One arginine stands out on this target: it is the only positively charged residue in a site that otherwise carries acids, small polar groups and a greasy strand surface. The target is a cupin domain-containing protein from a Chloroflexota bacterium, and the binder is a nanobody. All structures and all verdicts on binding here are computed, and none has been measured.

Target sequence: MTLRRITASAGGALSPSTSSLASEAIRLPAGQRALNRQTSGATALIVAEGEVAIGTLDDNATLTAGEGVLLEANSPYSLVAEMDSLALLFTVPADTAMDDPATH
Starting binder sequence: QVQLVESGGGLVQAGGSLTLSCVASGRTSSIYVMGWFRQAPGKEREFVAAINTFFDITNYADSVKGRFTISRDDAKNTVYLQMNSLKPEETAVYYCAARVRGNRGYGPEDFDYWGQGTQVTVSS

The predicted pose of the binder on its target:
């Protein structure tokens, strides 16, 4: 199996091409905002370093290292870094996303 | 852990304009909504306007729609209230407020942090 690296320090994340999983790493300096982002599929967002506030249209949370949230496909969201932070995003393509409560 | 400081209050003639500012400091990333309330003598504190700081979505009390505009300067953690066509009954202390939680209303009990207020006086 060939390893595919996720690297934030080289600028924007290069999303590895697989049939089932995309990945992104976002480095946000203290006070920086990443506004009006949108998920392309079901997404897990995990804070690897620092502290990041995430807001959706209905809710918000402040996340520290080791914490994360799950986002539905096609969901607007925004990030605000309290301190120098690193967020990792893993996205399942929309055509494989789970959204039926009866199955999970 | 959030501090709010208002400025820009003063005396203005009816039909005039005034801009209020509110600077947030401390742990400002936690602020989901910033807004303005006002309290006239002998009345309860009432909602004026708010902005969602994550999407710049605005909400206004019916009494001020079309005359007041709330906006935000992201780089300065500052919210502005531009008040046009002011009426004497809008004489009040104006308070900046911040809410750290989503899915709440626009009553005073829904906001977590408050400034000390700035006086606006609208003369006839």
């Amino acid at each position: 199996m060939t390893l595919r690296r996720i690297t934030a320090s080289a600028g924007g994340a290069l999303s590895p091409s697989t049939s089932s999983l995309a990945s992104e790493a976002i480095r946000l300096p203290a006070g920086q905002r990443a506004l009006n982002r949108q998920t392309s599929g079901a997404t897990a967002l995990i804070v690897a370093e620092g502290e990041v506030a995430i807001g959706t249209l209905d809710d918000n949370a402040t996340l520290t290292a080791g914490e994360g949230v799950l986002l539905e496909a096609n969901s607007p969201y925004s990030l605000v870094a309290e301190m120098d932070s690193l967020a990792l995003l893993f996205t399942v393509p929309a055509d494989t996303a789970m959204d039926d409560p009866a199955t999970h | 852990q959030v501090q709010l400081v208002e400025s820009g209050g003063g005396l203005v003639q009816a039909g005039g304009s005034l801009t209020l500012s509110c600077v947030a400091s401390g742990r400002t990333s936690s602020i989901y909504v910033m807004g303005w309330f006002r309290q006239a003598p002998g009345k309860e504190r009432e909602f004026v306007a708010a902005i969602n700081t994550f999407f710049d979505i605005t909400n206004y009390a019916d009494s001020v729609k079309g005359r007041f505009t709330i906006s935000r300067d992201d780089a300065k953690n500052t919210v502005y209230l531009q008040m046009n066509s002011l009426k004497p009954e809008e004489t009040a202390v104006y308070y900046c407020a911040a809410r750290v939680r989503g899915n709440r209303g626009y009553g005073p009990e829904d906001f977590d942090y408050w400034g000390q207020g700035t006086q606006v006086t609208v003369s006839s």

Numbering runs sequentially along each chain. The arginine is target R33, and in the starting model binder D74, a framework residue, forms a salt bridge with it while the backbone of T53 in CDR2 hydrogen-bonds to it. Elsewhere, R27 in CDR1 pairs with target E51, F54 and F55 in CDR2 cover the strands and the loop beside them, and CDR3 runs along target D58 to N60. This design is the first parent.

The first mutant carries Y to W at position 32, in CDR1. With this change the binder is predicted to bind the target less readily. In the parent, the Y32 side chain hydrogen-bonds to the backbone of target T56 and L57 and rests against D59 and N60. W32 spreads over more of the loop, from G55 to N60, but those side-chain hydrogen bonds are gone. The likely reading is that broader aromatic contact does not repay the lost polar ones. The parent stays.

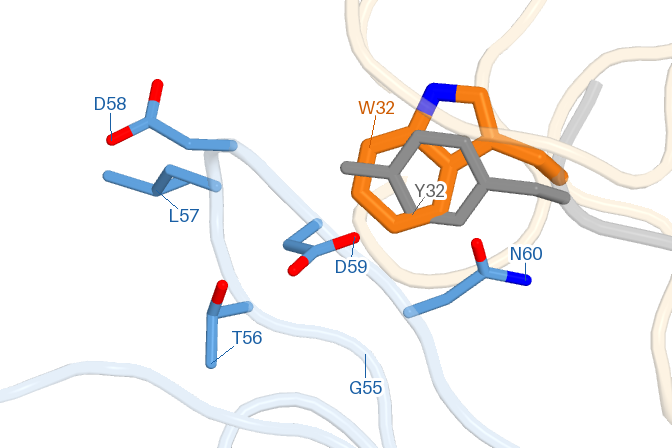
Y to W at position 32, with the old side chain in gray, the new one in orange and target residues G55, T56, L57, D58, D59 and N60 in blue. Each close-up shows one of several predicted models, with close polar atoms joined by dashes; the text goes by what most predictions agree on, which may be fewer bonds.

The next mutant has T to L at position 53, in CDR2. Against the target, it is predicted to be about as good a binder as the parent. T53 gives a backbone hydrogen bond to target R33; L53 loses it and only grazes R33 and L35. That bond therefore seems to contribute little on balance. The mutation is not carried forward.

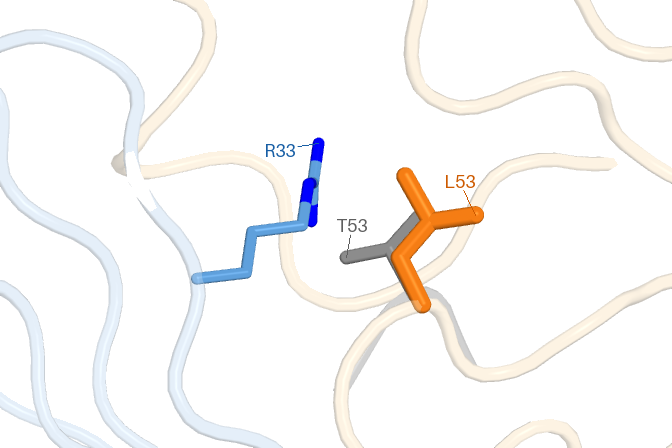
T to L at position 53, shown beside target R33.

N to G at position 103, in CDR3, comes next. Introduced into the parent, it gives a predicted affinity that is essentially conserved. The parent's N103 meets target D58 backbone to backbone, and G103 keeps that bond, which suggests that the asparagine side chain matters little here. Around it, binder R104 gains a salt bridge with D58 and Y32 a side-chain hydrogen bond to the D58 backbone, while S29 loses its backbone bond to E82. The parent is unchanged.

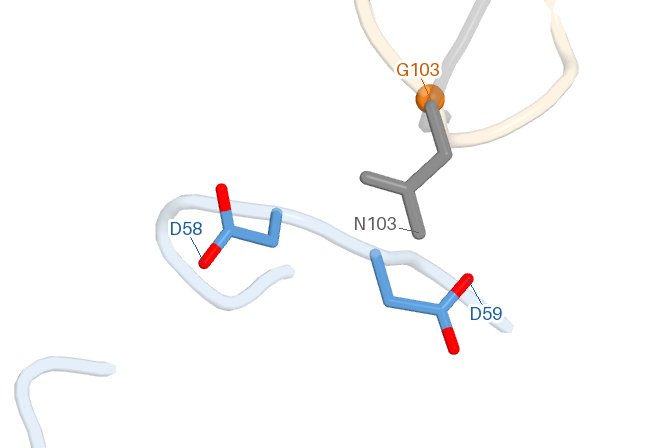
N to G at position 103, with target D58 and D59.

Another mutant combines G to R at position 26 and Y to H at position 32, both in CDR1, with R to E at position 101 in CDR3. Set against the parent, it is predicted to be a far weaker binder. The model finds no dependable placement for it, so its new contacts cannot be read. In the parent, G26 lies at the edge of target E82, R101 skims N60, and Y32 makes the loop contacts already described. E101 would bring negative charge near target D58 and D59, a plausible source of repulsion, but the three mutations cannot be separated. None is kept.

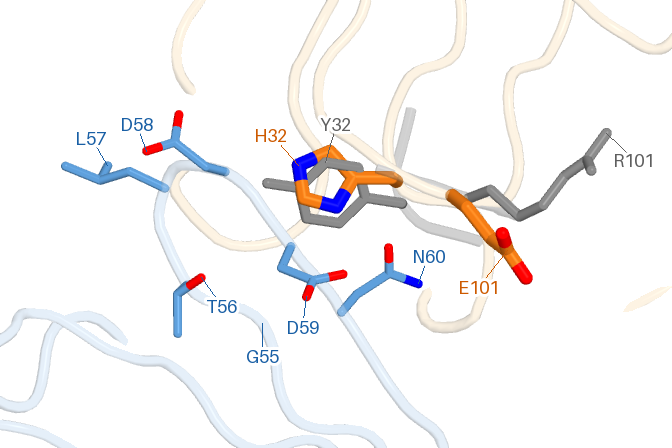
Y to H at position 32 and R to E at position 101, with target G55, T56, L57, D58, D59 and N60.

F to S at position 54, in CDR2, is tested alone. With it, the binder is predicted to bind the target far less readily. F54 lies against target A53, I54, G55, S78 and V80, and its backbone hydrogen-bonds to S78. No trustworthy pose emerges for the mutant. A small, polar serine probably cannot replace the ring on this largely nonpolar surface. The parent keeps F54.

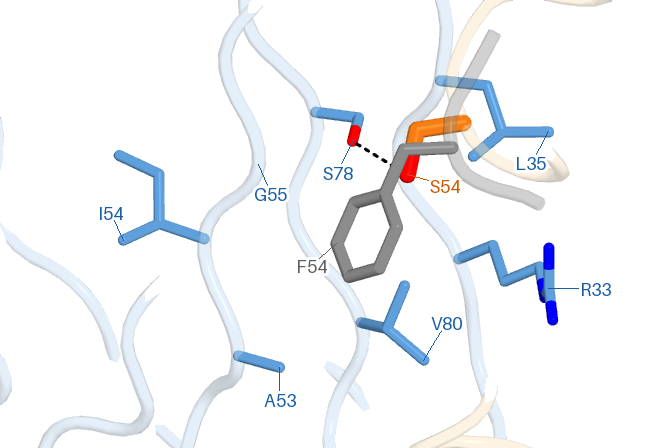
F to S at position 54, with target R33, L35, A53, I54, G55, S78 and V80.

N to H at position 103 returns to CDR3. Against the target, this mutant is predicted to be about as good a binder as the parent. H103 gives up the backbone-to-backbone bond with target D58 and instead lays its side chain against that residue. The two arrangements appear to be worth much the same. The parent stays as it is.

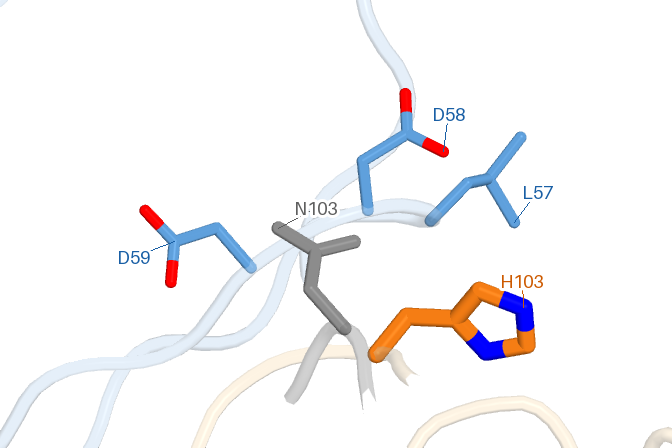
N to H at position 103, with target L57, D58 and D59.

The next mutant brings together S to A at position 29 in CDR1, D to G at position 56 in CDR2 and R to K at position 101 in CDR3. Together they give a predicted affinity that is improved. A29 loses the serine side chain's hydrogen bond to target E82 but keeps the backbone one, along with contact to V80 and E82. Position 56 has no steady target contact before or after, and K101, like R101, only skims N60. Near target R33, binder N77 gains a hydrogen bond while T53 and D74 lose theirs, the latter a salt bridge. These contacts do not explain the gain, nor show which mutation brings it. All three enter the parent.

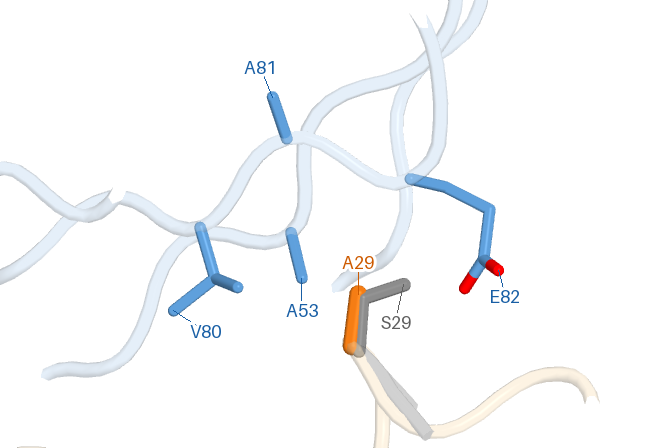
S to A at position 29, with target A53, V80, A81 and E82.

On this new parent, T to Y at position 28 and A to F at position 29, in CDR1, are joined by F to D at position 55 in CDR2. Set against the parent, this mutant is predicted to be a far weaker binder. Its pose is not reliable. In the parent, T28 touches target E82 only lightly, A29 sits snugly by V80 and E82, and F55 covers G55, T56, L57, P76 and Y77. A charged D55 looks poorly suited to that mostly uncharged patch, though the larger CDR1 side chains may be equally to blame. The parent is retained.

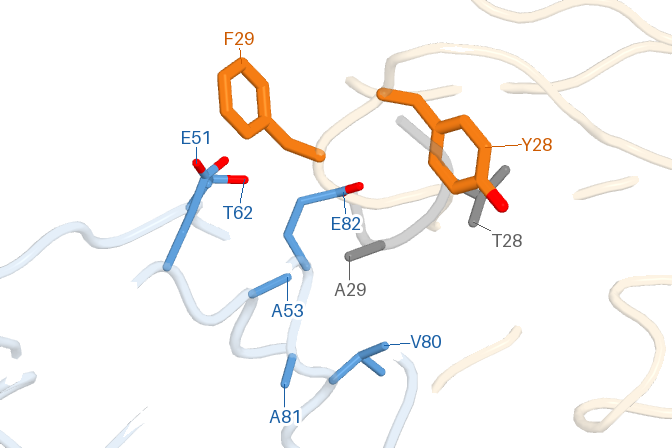
T to Y at position 28 and A to F at position 29, laid onto the parent's pose, with target E51, A53, T62, V80, A81 and E82.

The following mutant has R to K at position 27 and T to Y at position 28, in CDR1, plus F to V at position 54 in CDR2. With these changes the binder is predicted to bind the target far less readily. Again the model gives no pose worth reading. K27 keeps the positive charge that R27 offers target E51, whereas V54 is smaller than the ring that fills the space by A53, I54, G55, S78 and V80. Lost bulk at 54 may matter, but the trial does not isolate it. Nothing is carried forward.

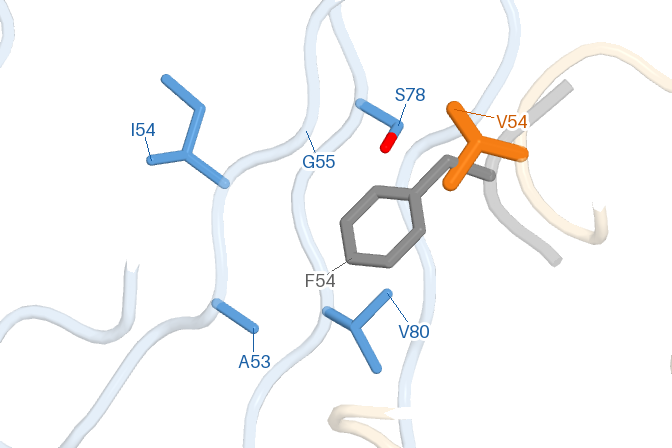
F to V at position 54, with target A53, I54, G55, S78 and V80.

G to A at position 102, in CDR3, is a single mutation. Against the target, the mutant is predicted to be a better binder than the parent. The backbone hydrogen bond to target N60 survives, and A102 adds contact with D59. Next to it, the binder's N103 side chain gains a hydrogen bond to the D58 backbone. The extra methyl group probably helps by filling a little space without disturbing the backbone bond. A102 joins the parent.

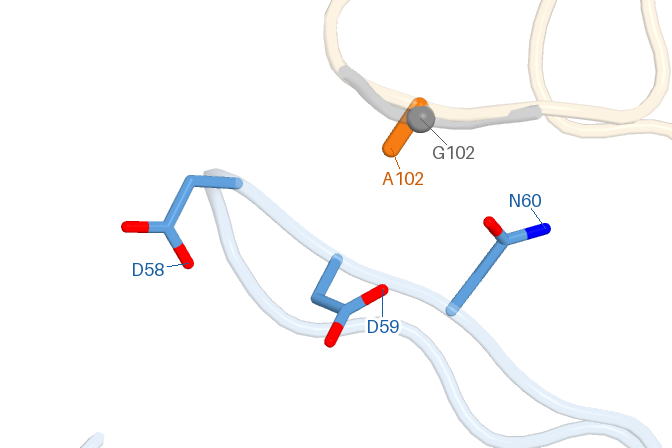
G to A at position 102, with target D58, D59 and N60.

Two CDR2 mutations follow: T to L at position 53 and I to F at position 57. As a pair they give a predicted affinity that is improved. L53, like T53 in this parent, only brushes target R33 and L35. Binder F57 settles against target L57, which I57 merely grazed. A102 also gains contact with target N60, while N103 loses its bond to D58. The larger aromatic side chain at 57 is a reasonable explanation, since L53 alone made little difference in an earlier parent, but the pair is not separated here. Both are kept.

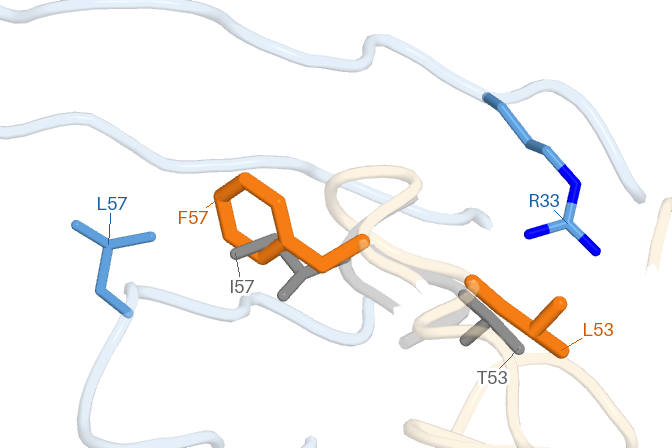
T to L at position 53 and I to F at position 57, with target R33 and L57.

The next mutant contains A to S at position 29 in CDR1, L to F at position 53 in CDR2 and A to G at position 102 in CDR3. Set against the parent, it is predicted to be a far weaker binder. S29 regains a side-chain hydrogen bond to target E82, F53 still has only slight contact with R33 and L35, and binder D74 gains a backbone bond to R33. G102 keeps its backbone bond to N60 but loses contact with D59 and N60. That lost packing fits the direction of the change, but the contacts do not account for its size. The parent stays.

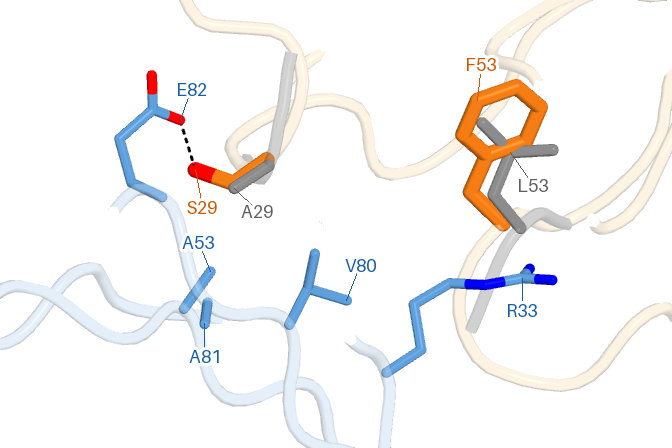
A to S at position 29 and L to F at position 53, with target R33, A53, V80, A81 and E82.

T to S at position 28 in CDR1 is then combined with F to I at position 55 and F to N at position 57 in CDR2. With all three, the binder is predicted to bind the target less readily. S28 touches E82 as lightly as T28 does. I55 still meets target T56, L57 and P76 but gives up G55 and Y77, and N57 has no steady contact where F57 met target L57. Contact between A102 and N60 also goes, while N103 regains its bond to the D58 backbone and D74 reaches L35. Less aromatic surface is the likely cause, shared in unknown proportion between 55 and 57. The parent keeps both rings.

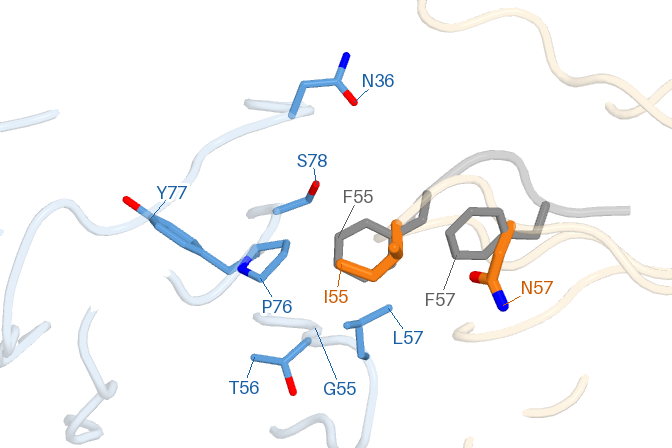
F to I at position 55 and F to N at position 57, with target N36, G55, T56, L57, P76, Y77 and S78.

S to A at position 30 and Y to R at position 32 both lie in CDR1. Against the target, this mutant is predicted to be a far worse binder than the parent. No firm pose is available. S30 has only light contact with target A53, N60 and T62, while the Y32 side chain hydrogen-bonds to the T56 backbone and packs against N60. Losing the tyrosine's aromatic ring is the likelier problem, though S30 changes too. Neither mutation is adopted.

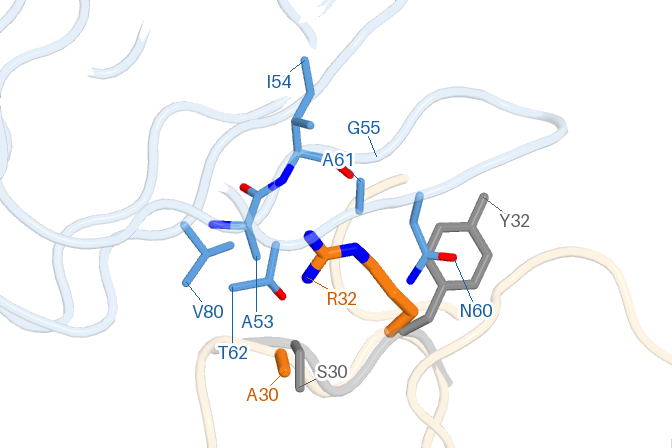
S to A at position 30 and Y to R at position 32, laid onto the parent's pose, with target A53, I54, G55, N60, A61, T62 and V80.

N to K at position 103 is another single CDR3 mutation. It gives a predicted affinity that is about conserved. N103 in this parent hardly meets target D58, whereas K103 packs against it and forms a salt bridge. The added charge pair seems to bring little net benefit here. The parent remains N103.

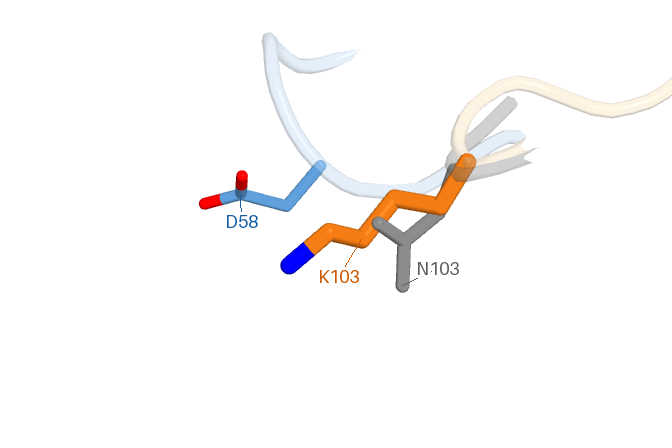
N to K at position 103, with target D58.

R to N at position 27 and A to P at position 29 are paired in CDR1. Set against the parent, the mutant is predicted to be a far weaker binder. N27 loses the salt bridge with target E51 and only brushes E82; P29 still packs on V80 and E82 but loses its backbone hydrogen bond to E82. Contact between A102 and N60 disappears as well. Asparagine has no charge to offer E51, which may explain part of the drop. The parent is kept.

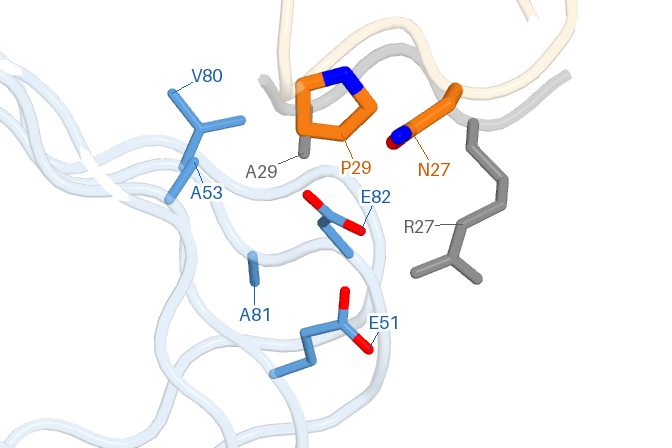
R to N at position 27 and A to P at position 29, with target E51, A53, V80, A81 and E82.

The best design overall is therefore the parent formed when L53 and F57 were added, also carrying A29, G56, K101 and A102. It is predicted to bind far better than the starting design, with a confident modelled interface in which D74 again pairs with target R33.

Best binder sequence: QVQLVESGGGLVQAGGSLTLSCVASGRTASIYVMGWFRQAPGKEREFVAAINLFFGFTNYADSVKGRFTISRDDAKNTVYLQMNSLKPEETAVYYCAARVKANRGYGPEDFDYWGQGTQVTVSS

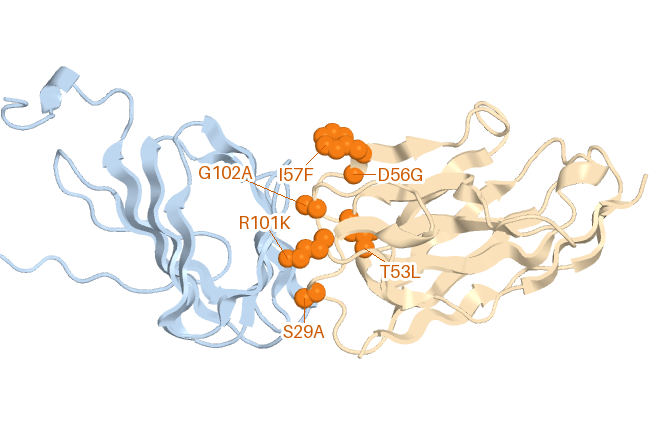
The whole complex, with the target in pale blue, the binder in pale orange and the side chains that differ from the start as orange spheres.

The predictions favor a binder that puts aromatic side chains on this target's strands and neighboring loop. Position 54 has the clearest case: it wants phenylalanine, and serine alone is heavily penalized. Phenylalanine at 55 and 57 also looks favorable, though those tests came in combinations. Position 32 favors tyrosine, whose ring and side-chain hydrogen bonding suit the T56 to N60 loop better than tryptophan does; histidine and arginine fare badly only alongside other changes. Position 102 favors alanine, small enough to add contact beside D59 while keeping the backbone bond to N60. At 27, a positive charge facing E51 is sensible, but lysine and asparagine were never tested alone. At 29, alanine sits well near V80 and E82, with the same caution. Position 103 is permissive, accepting glycine, histidine or lysine with little predicted change, so it is a poor place to seek large gains. Avoid trimming the central ring at 54, and be wary of adding negative charge near D58 and D59 or stacking several CDR1 changes at once.